Substitutions in a minibinder against Immunity protein 8

The site to be covered on Immunity protein 8 from Prosthecobacter dejongeii mixes acidic side chains with basic, aliphatic and aromatic ones, spread over strands and loops. A binder has to meet the nonpolar groups while compensating any charge that it takes out of water. The candidate here is an 84-residue minibinder.

Target sequence: MMRAELKRLHYPDMDIESFWPDDPECFHFLMQAMIGPEGTDTEESFDFEVSTPKWLLQHRASQCAVFGHHMILAFDYDLKAIEARVRSLCSRTTGETWEQIASKLSQFGRWEFEDYRP

Starting binder sequence: RLYTELSVRAAALRRGSDRVELSTRIARALRAAGVQSPLSVRLRRARPAGAIGRIRFYEPLSDELLERVARVLEELGVEVVEVR

Computed backbone of the complex, before any changes:
């Protein structure tokens, strides 16, 4: 039985070491989680849109409704807590093959091969 | 308009981590070329191969800087498809 493991995080929208939002209740960024089988050095990316409700109201208010696919709703700017939620998701995700694991994870984050069809 | 956005394309992307590595290389190269404002590099895998994406600069770019950005991207194998 194989288990998912969070290998590293990447934040393409900001320099995470120097960024602090003006309003910790109003922010949005892309978080790319590199996830692979526990005990290996392989990894694939799963993208999470991290957004606060206040940010969504300010930037999506002109739309009546939007789908919340691959979103993490955050209520405070706490990167350690957000990472812990992704790490916990990985630790609970098992399967017989990597494809089974990636399929389960794709319900939460956009798997880089999610839209691949022959 | 308070920003400039480029639609971009790259011809090849082999492994999952290569997308993240390419976006990191793009950001570093643009910083080295003199882009000092915040920027965002978002790439996705493209069918049948390679990557497509958007680079957002949180300020308008001068024509001179935009030309420099385009040259840096070309050196990395990244083609600018559209400027907004």
């Amino acid at each position: 039985m194989m288990r998912a493991e969070l290998k590293r995080l990447h934040y393409p929208d900001m320099d995470i070491e120097s960024f602090w939002p003006d309003d910790p209740e109003c922010f949005h960024f892309l978080m790319q989680a590199m996830i692979g089988p526990e005990g290996t050095d392989t990894e694939e990316s799963f993208d999470f849109e991290v957004s606060t409700p206040k940010w969504l109201l300010q930037h999506r208010a002109s739309q009546c409704a939007v789908f919340g696919h691959h979103m993490i709703l955050a209520f405070d700017y706490d990167l350690k807590a957000i990472e812990a939620r992704v790490r916990s998701l990985c630790s609970r995700t098992t399967g017989e093959t990597w494809e089974q694991i990636a399929s389960k994870l794709s319900q939460f984050g956009r798997w880089e091969f999610e839209d691949y069809r022959p | 308009r308070l920003y400039t956005e480029l639609s971009v394309r790259a011809a090849a992307l082999r492994r999952g981590s290569d997308r993240v590595e390419l976006s990191t290389r793009i950001a570093r190269a643009l910083r080295a070329a003199g882009v000092q404002s915040p920027l965002s590099v978002r790439l996705r895998r493209a069918r049948p191969a390679g990557a497509i994406g958007r680079i957002r600069f949180y300020e308008p770019l001068s024509d001179e800087l935009l030309e420099r950005v385009a040259r840096v991207l070309e050196e990395l194998g990244v083609e600018v498809v559209e400027v907004r």

All structures and outcomes are computed rather than measured, with changes in binding read from how a structure prediction model scores each interface.

At the start, the binder's first helix places Arg19 against target Ser45 and Asp47, Val20 against target His10 and Met34, and Ser23 against that same histidine. Its second strand runs from target Pro12 and Asp13 toward target Glu112 and Phe113. Each mutant is made from, and compared with, the best design so far, which I call the baseline.

S40F is predicted to bind worse than the starting design. Binder Ser40, in the second strand, lies against target Asp13 and hydrogen bonds to it, whereas the phenylalanine mutant cannot be placed reliably. A large ring with no hydroxyl is probably a poor neighbor for the carboxylate.

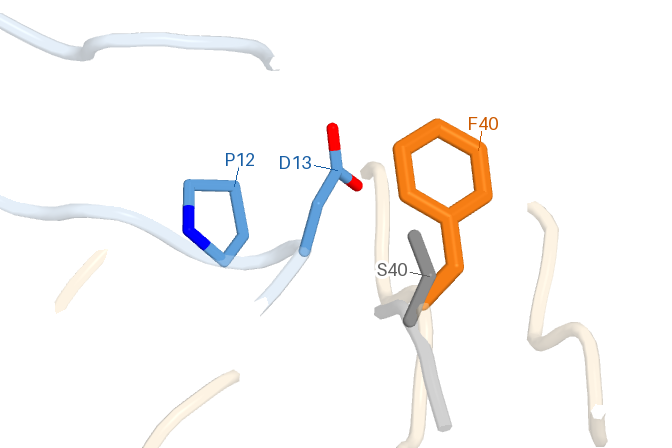
S40F overlaid on the earlier pose near target Pro12 and Asp13, with the old side chain in gray, the new one in orange and target residues in blue. Here and below, any dashes link polar atoms that lie close in one sampled model; the text follows the consensus of the predictions, so the two can differ.

S40I is also inferior by the score. Isoleucine generally suits a strand, but it cannot replace the serine's hydrogen bond to target Asp13, and the docking is again uncertain. The missing hydroxyl is a plausible common cause.

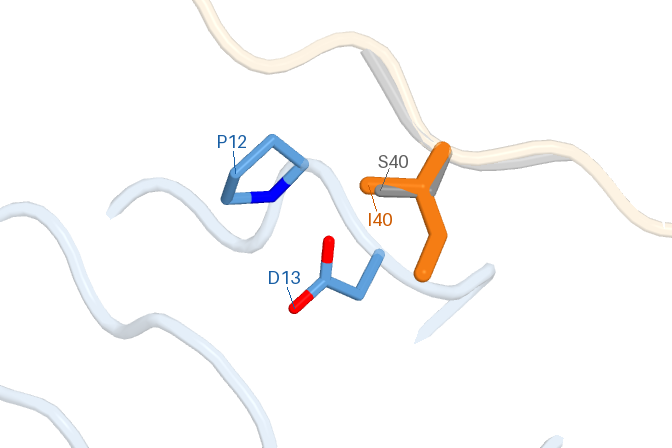
S40I superposed on the earlier pose, beside target Pro12 and Asp13.

R19Y is superior by the score and becomes the baseline. In the first helix, the binder gives up a salt bridge to target Asp47 and a hydrogen bond to target Ser45, for a tyrosine that only grazes target Gln32, Met34, Ser45 and Glu112. That exchange hardly explains a gain, so the benefit may lie in adjustments elsewhere. Binder Ser17 now hydrogen bonds to target Glu43, binder Val20 meets target Arg8, and binder Arg42 rests on target Pro12. Meanwhile binder Ser40 loses its packing against target Asp13, and binder Arg42 its hydrogen bond to target His28.

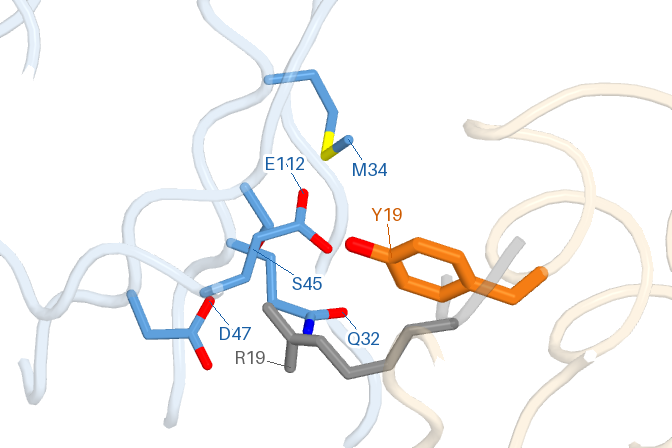
R19Y with target Gln32, Met34, Ser45, Asp47 and Glu112.

With R45Y, predicted binding is far worse. Binder Arg45, in the second strand, pairs with target Glu112 and leans on target Phe113, while the mutant has no dependable pose. Tyrosine could in principle pack against a phenylalanine, so I suspect the charge is what is missed.

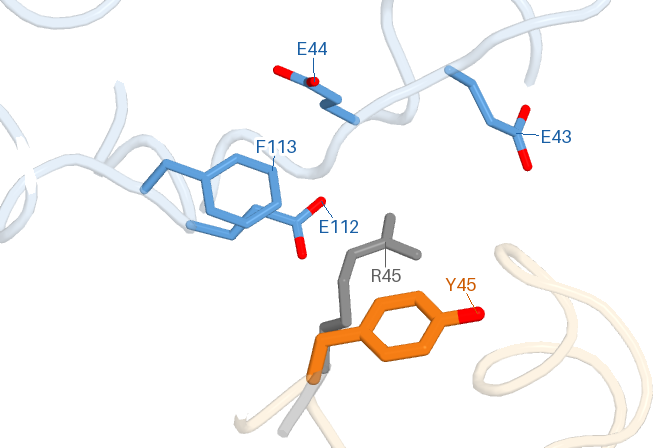
R45Y laid onto the earlier pose, with target Glu43, Glu44, Glu112 and Phe113.

The double mutant L39M+R42F is far inferior by the score. Both positions are in the binder's second strand, where Leu39 only brushes target Pro12 and Asp13. Binder Arg42 is much more engaged, lying against target Pro12 and Leu30 and forming salt bridges with target Asp13 and Glu49. The mutant's placement is unresolved. Removing the charge that serves those carboxylates seems the likelier cause, though the substitutions are not separated.

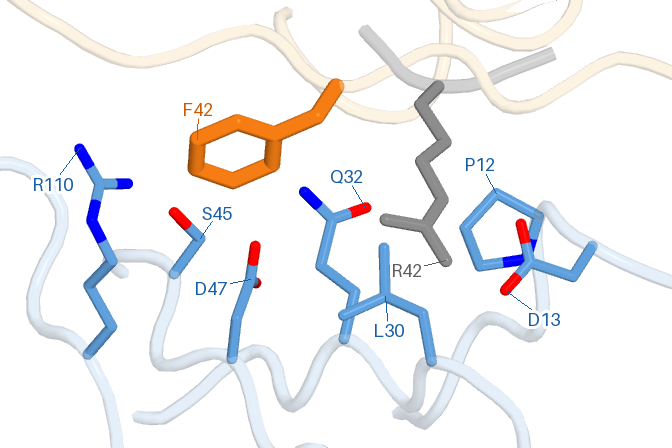
R42F amid target residues including Pro12, Asp13, Leu30 and Gln32.

V20T+R42E is expected to bind far worse. Threonine adds polarity where binder Val20 packs against target Arg8, His10 and Met34, and glutamate reverses the charge facing target Asp13 and Glu49. Repulsion is a natural explanation, but there is no trustworthy pose to show it, and the helix substitution may contribute.

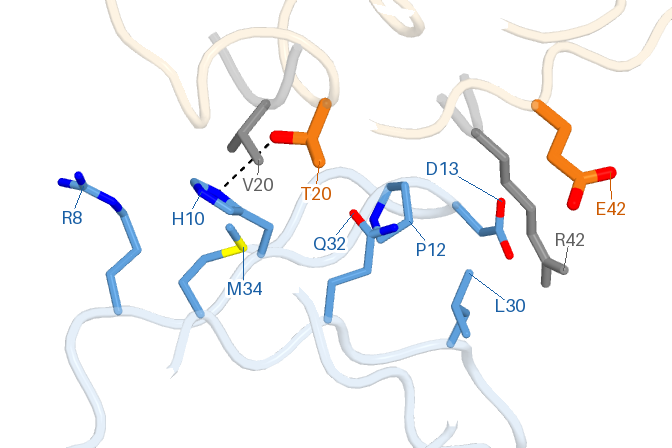
V20T+R42E with target Arg8, His10, Pro12, Asp13, Leu30, Gln32 and Met34.

For Y19H+R42Q, the score is again far inferior. Histidine replaces the binder's lightly engaged Tyr19, while glutamine keeps position 42 polar but cannot form salt bridges with target Asp13 and Glu49. No convincing complex emerges. Polarity alone may be insufficient at 42, although the histidine could share the blame.

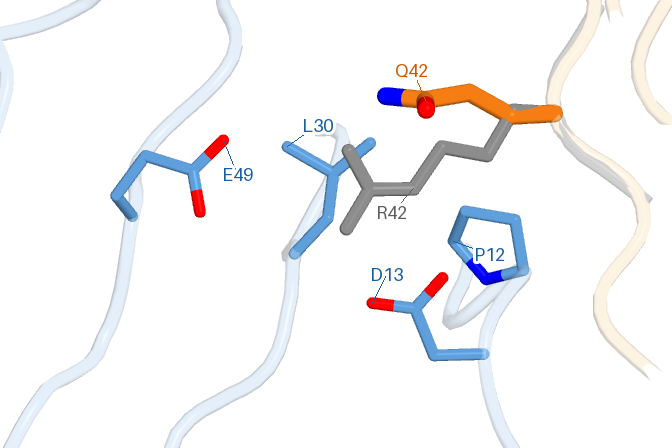
R42Q placed on the earlier pose, with target Pro12, Asp13, Leu30 and Glu49.

R15Y gives worse predicted binding. Binder Arg15 sits in a loop and has no consistent contact with the target, yet the tyrosine mutant docks only uncertainly. The contacts do not explain this result.

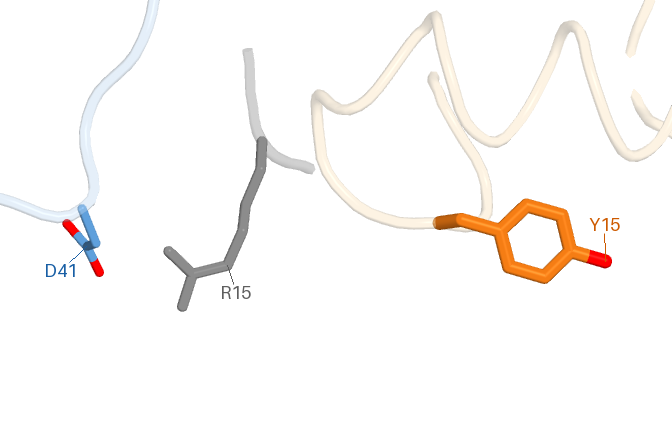
R15Y overlaid on the earlier pose, with target Asp41.

E21D comes out inferior by the score. Binder Glu21, in the first helix, has no persistent partner on the target, and the mutant's pose is unreliable. Aspartate keeps the charge but is a poorer helix former, so the effect could be indirect, through the binder's own fold.

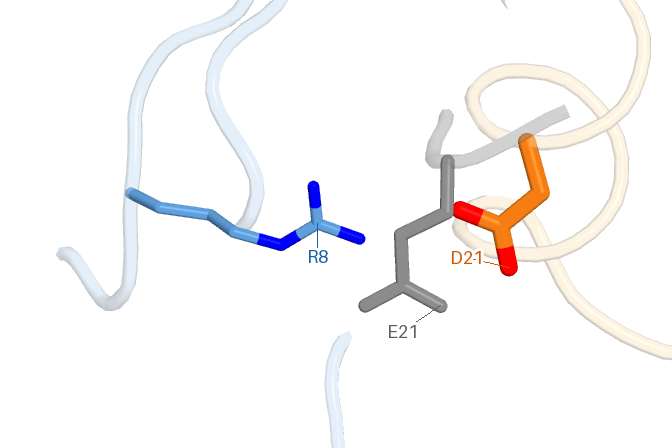
E21D shown with target Arg8.

S40A is predicted to bind far worse than the baseline. Alanine removes the hydroxyl through which binder Ser40 hydrogen bonds to target Asp13, and the model no longer settles on a complex. Since a small side chain loses ground here, as phenylalanine and isoleucine do on the starting design, the lost hydrogen bond fits better than crowding alone.

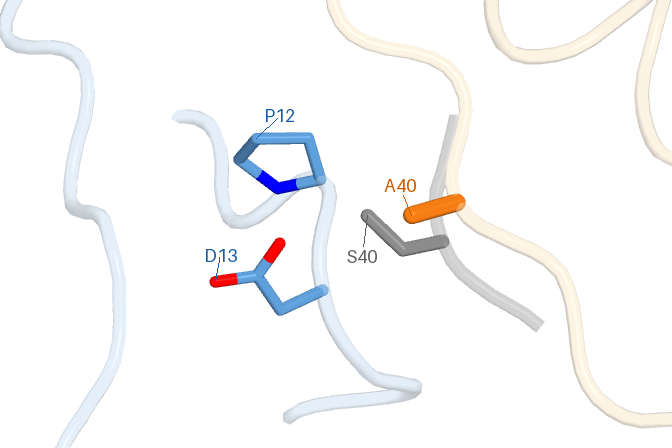
S40A next to target Pro12 and Asp13.

L39R+R47F is predicted to bind better, and both substitutions join R19Y in the baseline. Binder Arg47, in the loop after the second strand, rests on target Tyr116 in the outgoing baseline, whereas Phe47 spreads across target Phe113, Asp115 and Tyr116. Binder Arg39 stays marginal like the leucine, skimming target Pro12, Asp13 and now Met14. Elsewhere, binder Ser40 regains its packing against target Asp13, while binder Ser17 lets go of target Glu43 and binder Val20 of target Arg8. A ring among aromatic neighbors is an attractive explanation, but neither substitution is tested alone, so the gain belongs to the pair.

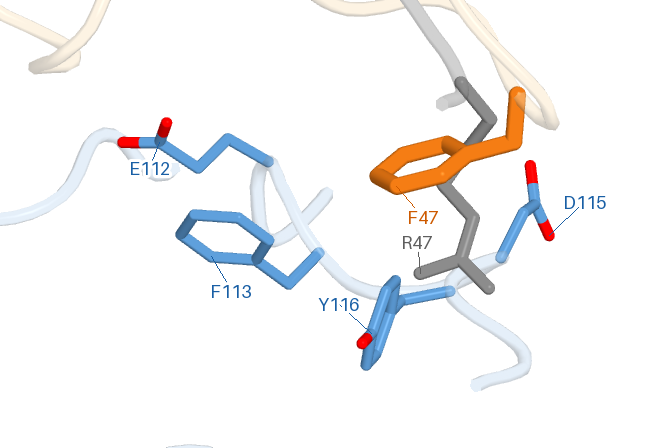
R47F with target Glu112, Phe113, Asp115 and Tyr116, the old binder laid onto the new pose.

By the score, R44M is far inferior. Binder Arg44, in the second strand, lies close to target Arg110, so a neutral replacement might be expected to relieve repulsion. Instead the binder loses its well-defined placement. The contacts offer no explanation, and an apparently awkward pair of charges is evidently not always safe to remove.

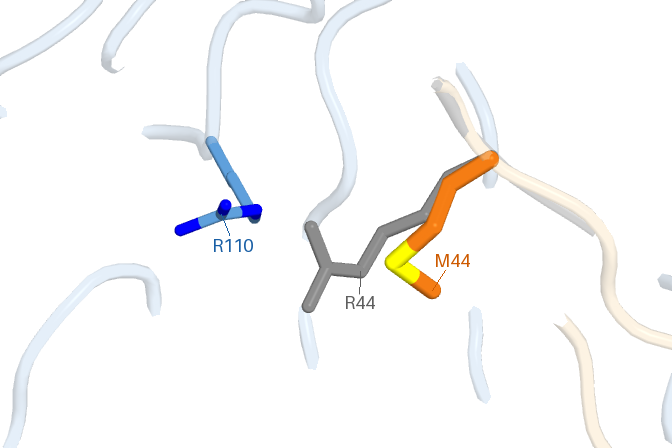
R44M superposed on the earlier pose, near target Arg110.

V41W makes modelled binding far worse. Binder Val41 forms a main-chain hydrogen bond with the backbone of target Pro12, and the tryptophan mutant has no reliable pose. That bond does not use the side chain, so the bulky indole may instead disturb how the second strand sits in the binder and presents its backbone.

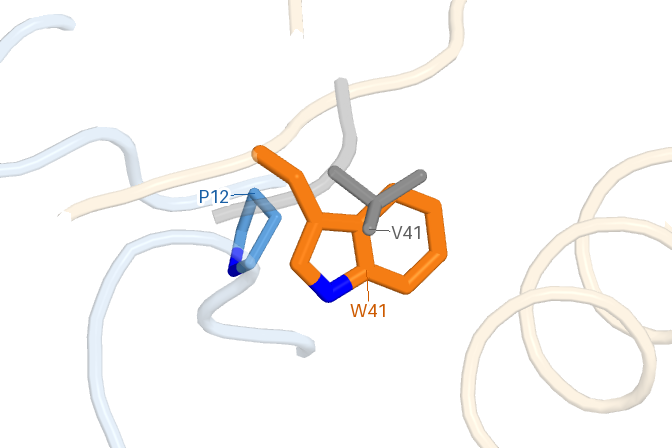
V41W laid onto the earlier pose, beside target Pro12.

R42K+R45Y scores as far inferior to the baseline. It alters both the binder arginine that pairs with target Asp13 and Glu49 and the one that meets target Glu112 and Phe113. The resulting complex is too uncertain to read, and this mutant alone cannot apportion the loss.

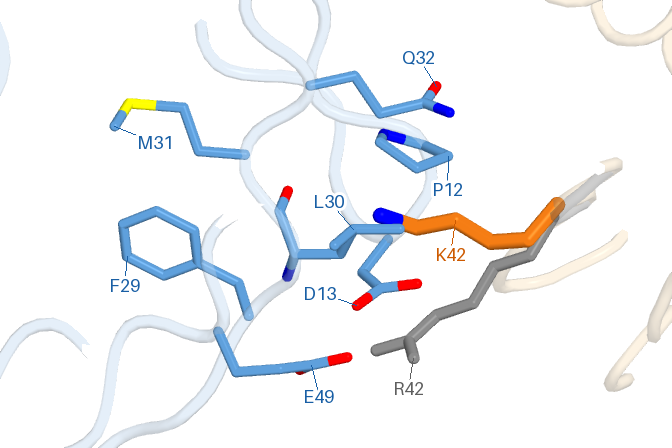
R42K on the earlier pose, among target residues including Pro12, Asp13, Leu30 and Glu49.

R45Y alone, on the current baseline, is predicted to bind far worse. Once more the binder gives up the side chain that salt bridges to target Glu112 and packs against target Phe113, and no clear pose replaces the old one. The same result on two backgrounds strengthens the case for arginine here.

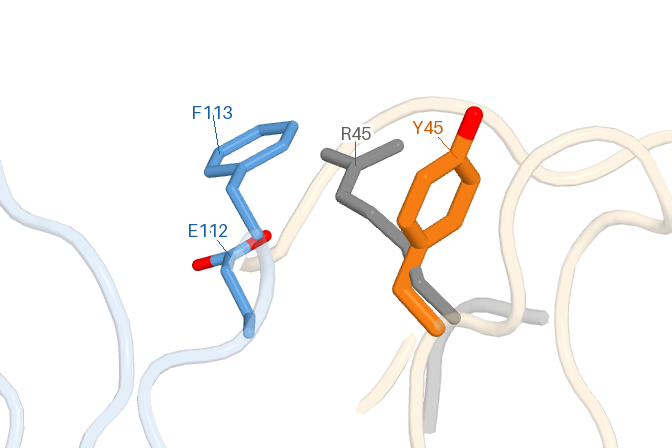
R45Y overlaid on the earlier pose, with target Glu112 and Phe113.

R42K by itself is likewise far inferior by the score. Lysine keeps the positive charge, yet the mutant cannot be docked with confidence. Arginine's longer reach and broad guanidinium group probably let it engage target Asp13 and Glu49 together while lying against target Pro12 and Leu30. A need for both shape and charge would also fit the mutants carrying phenylalanine, glutamate or glutamine here.

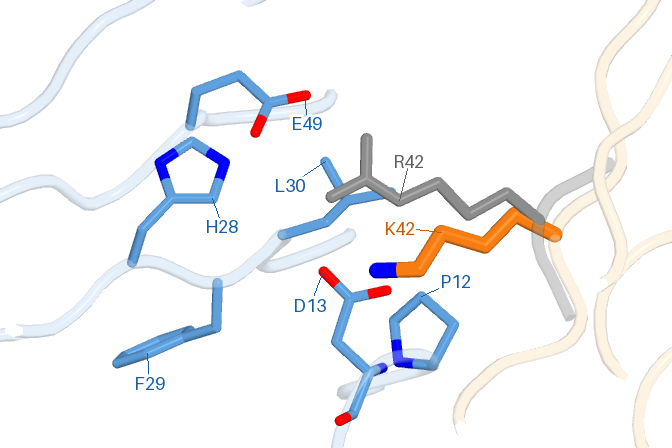
R42K superposed on the earlier pose, with target Pro12, Asp13, His28, Phe29, Leu30 and Glu49.

R39V is predicted to bind far better and is carried forward. Binder Val39 makes only glancing contact with target Pro12 and Asp13, much as the arginine does, so its own contacts do not account for the gain. Elsewhere, binder Ser23 recovers its hydrogen bond to target His10, binder Arg45 packs against target Glu112 again, and binder Arg54, in the third strand, gains a salt bridge to target Asp13. Valine favors strand geometry more than leucine, methionine or arginine, and may steady the segment that carries much of the interface.

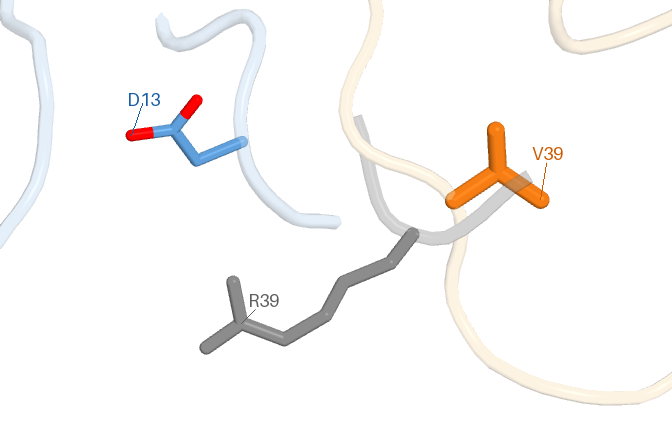
R39V beside target Asp13.

The best design overall is this last mutant, R19Y+L39V+R47F relative to the start. It is far superior to the starting design by the score, and its interface is predicted with confidence.

Final binder sequence: RLYTELSVRAAALRRGSDYVELSTRIARALRAAGVQSPVSVRLRRAFPAGAIGRIRFYEPLSDELLERVARVLEELGVEVVEVR

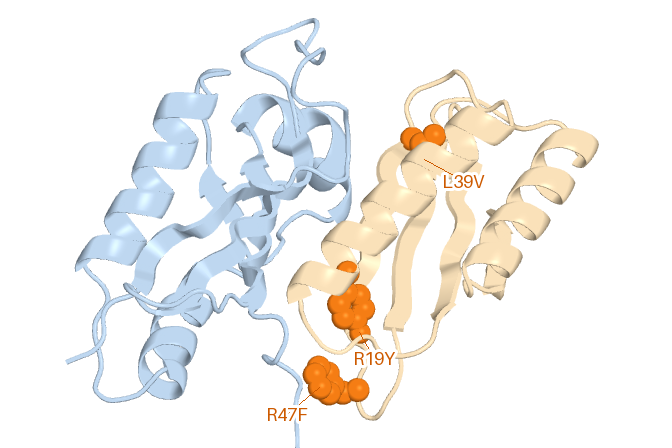
The whole final complex, with the target in pale blue, the binder in pale orange and the side chains that differ from the start as orange spheres.

For this target, the predictions favor a binder whose second strand matches the acidic groups closely. That means a small hydroxyl at binder position 40 for target Asp13, arginine at 42 for target Asp13 and Glu49, and arginine at 45 for target Glu112 and Phe113. Binder Val41 supplies the backbone link to target Pro12, binder Arg54 adds to the pairing with target Asp13, and binder Val20 and Ser23 cover target His10. The predictions also favor valine at binder position 39 and tyrosine at 19, despite their light contact. Phenylalanine at 47 appears to suit target Phe113 and Tyr116, though its separate contribution is unknown.

In the binder, the predictions argue against nonpolar side chains at 40, tryptophan at 41, tyrosine at 45 and replacing Arg42, even with lysine. They also favor keeping binder Arg15, Glu21 and Arg44, whose value is not apparent from their contacts.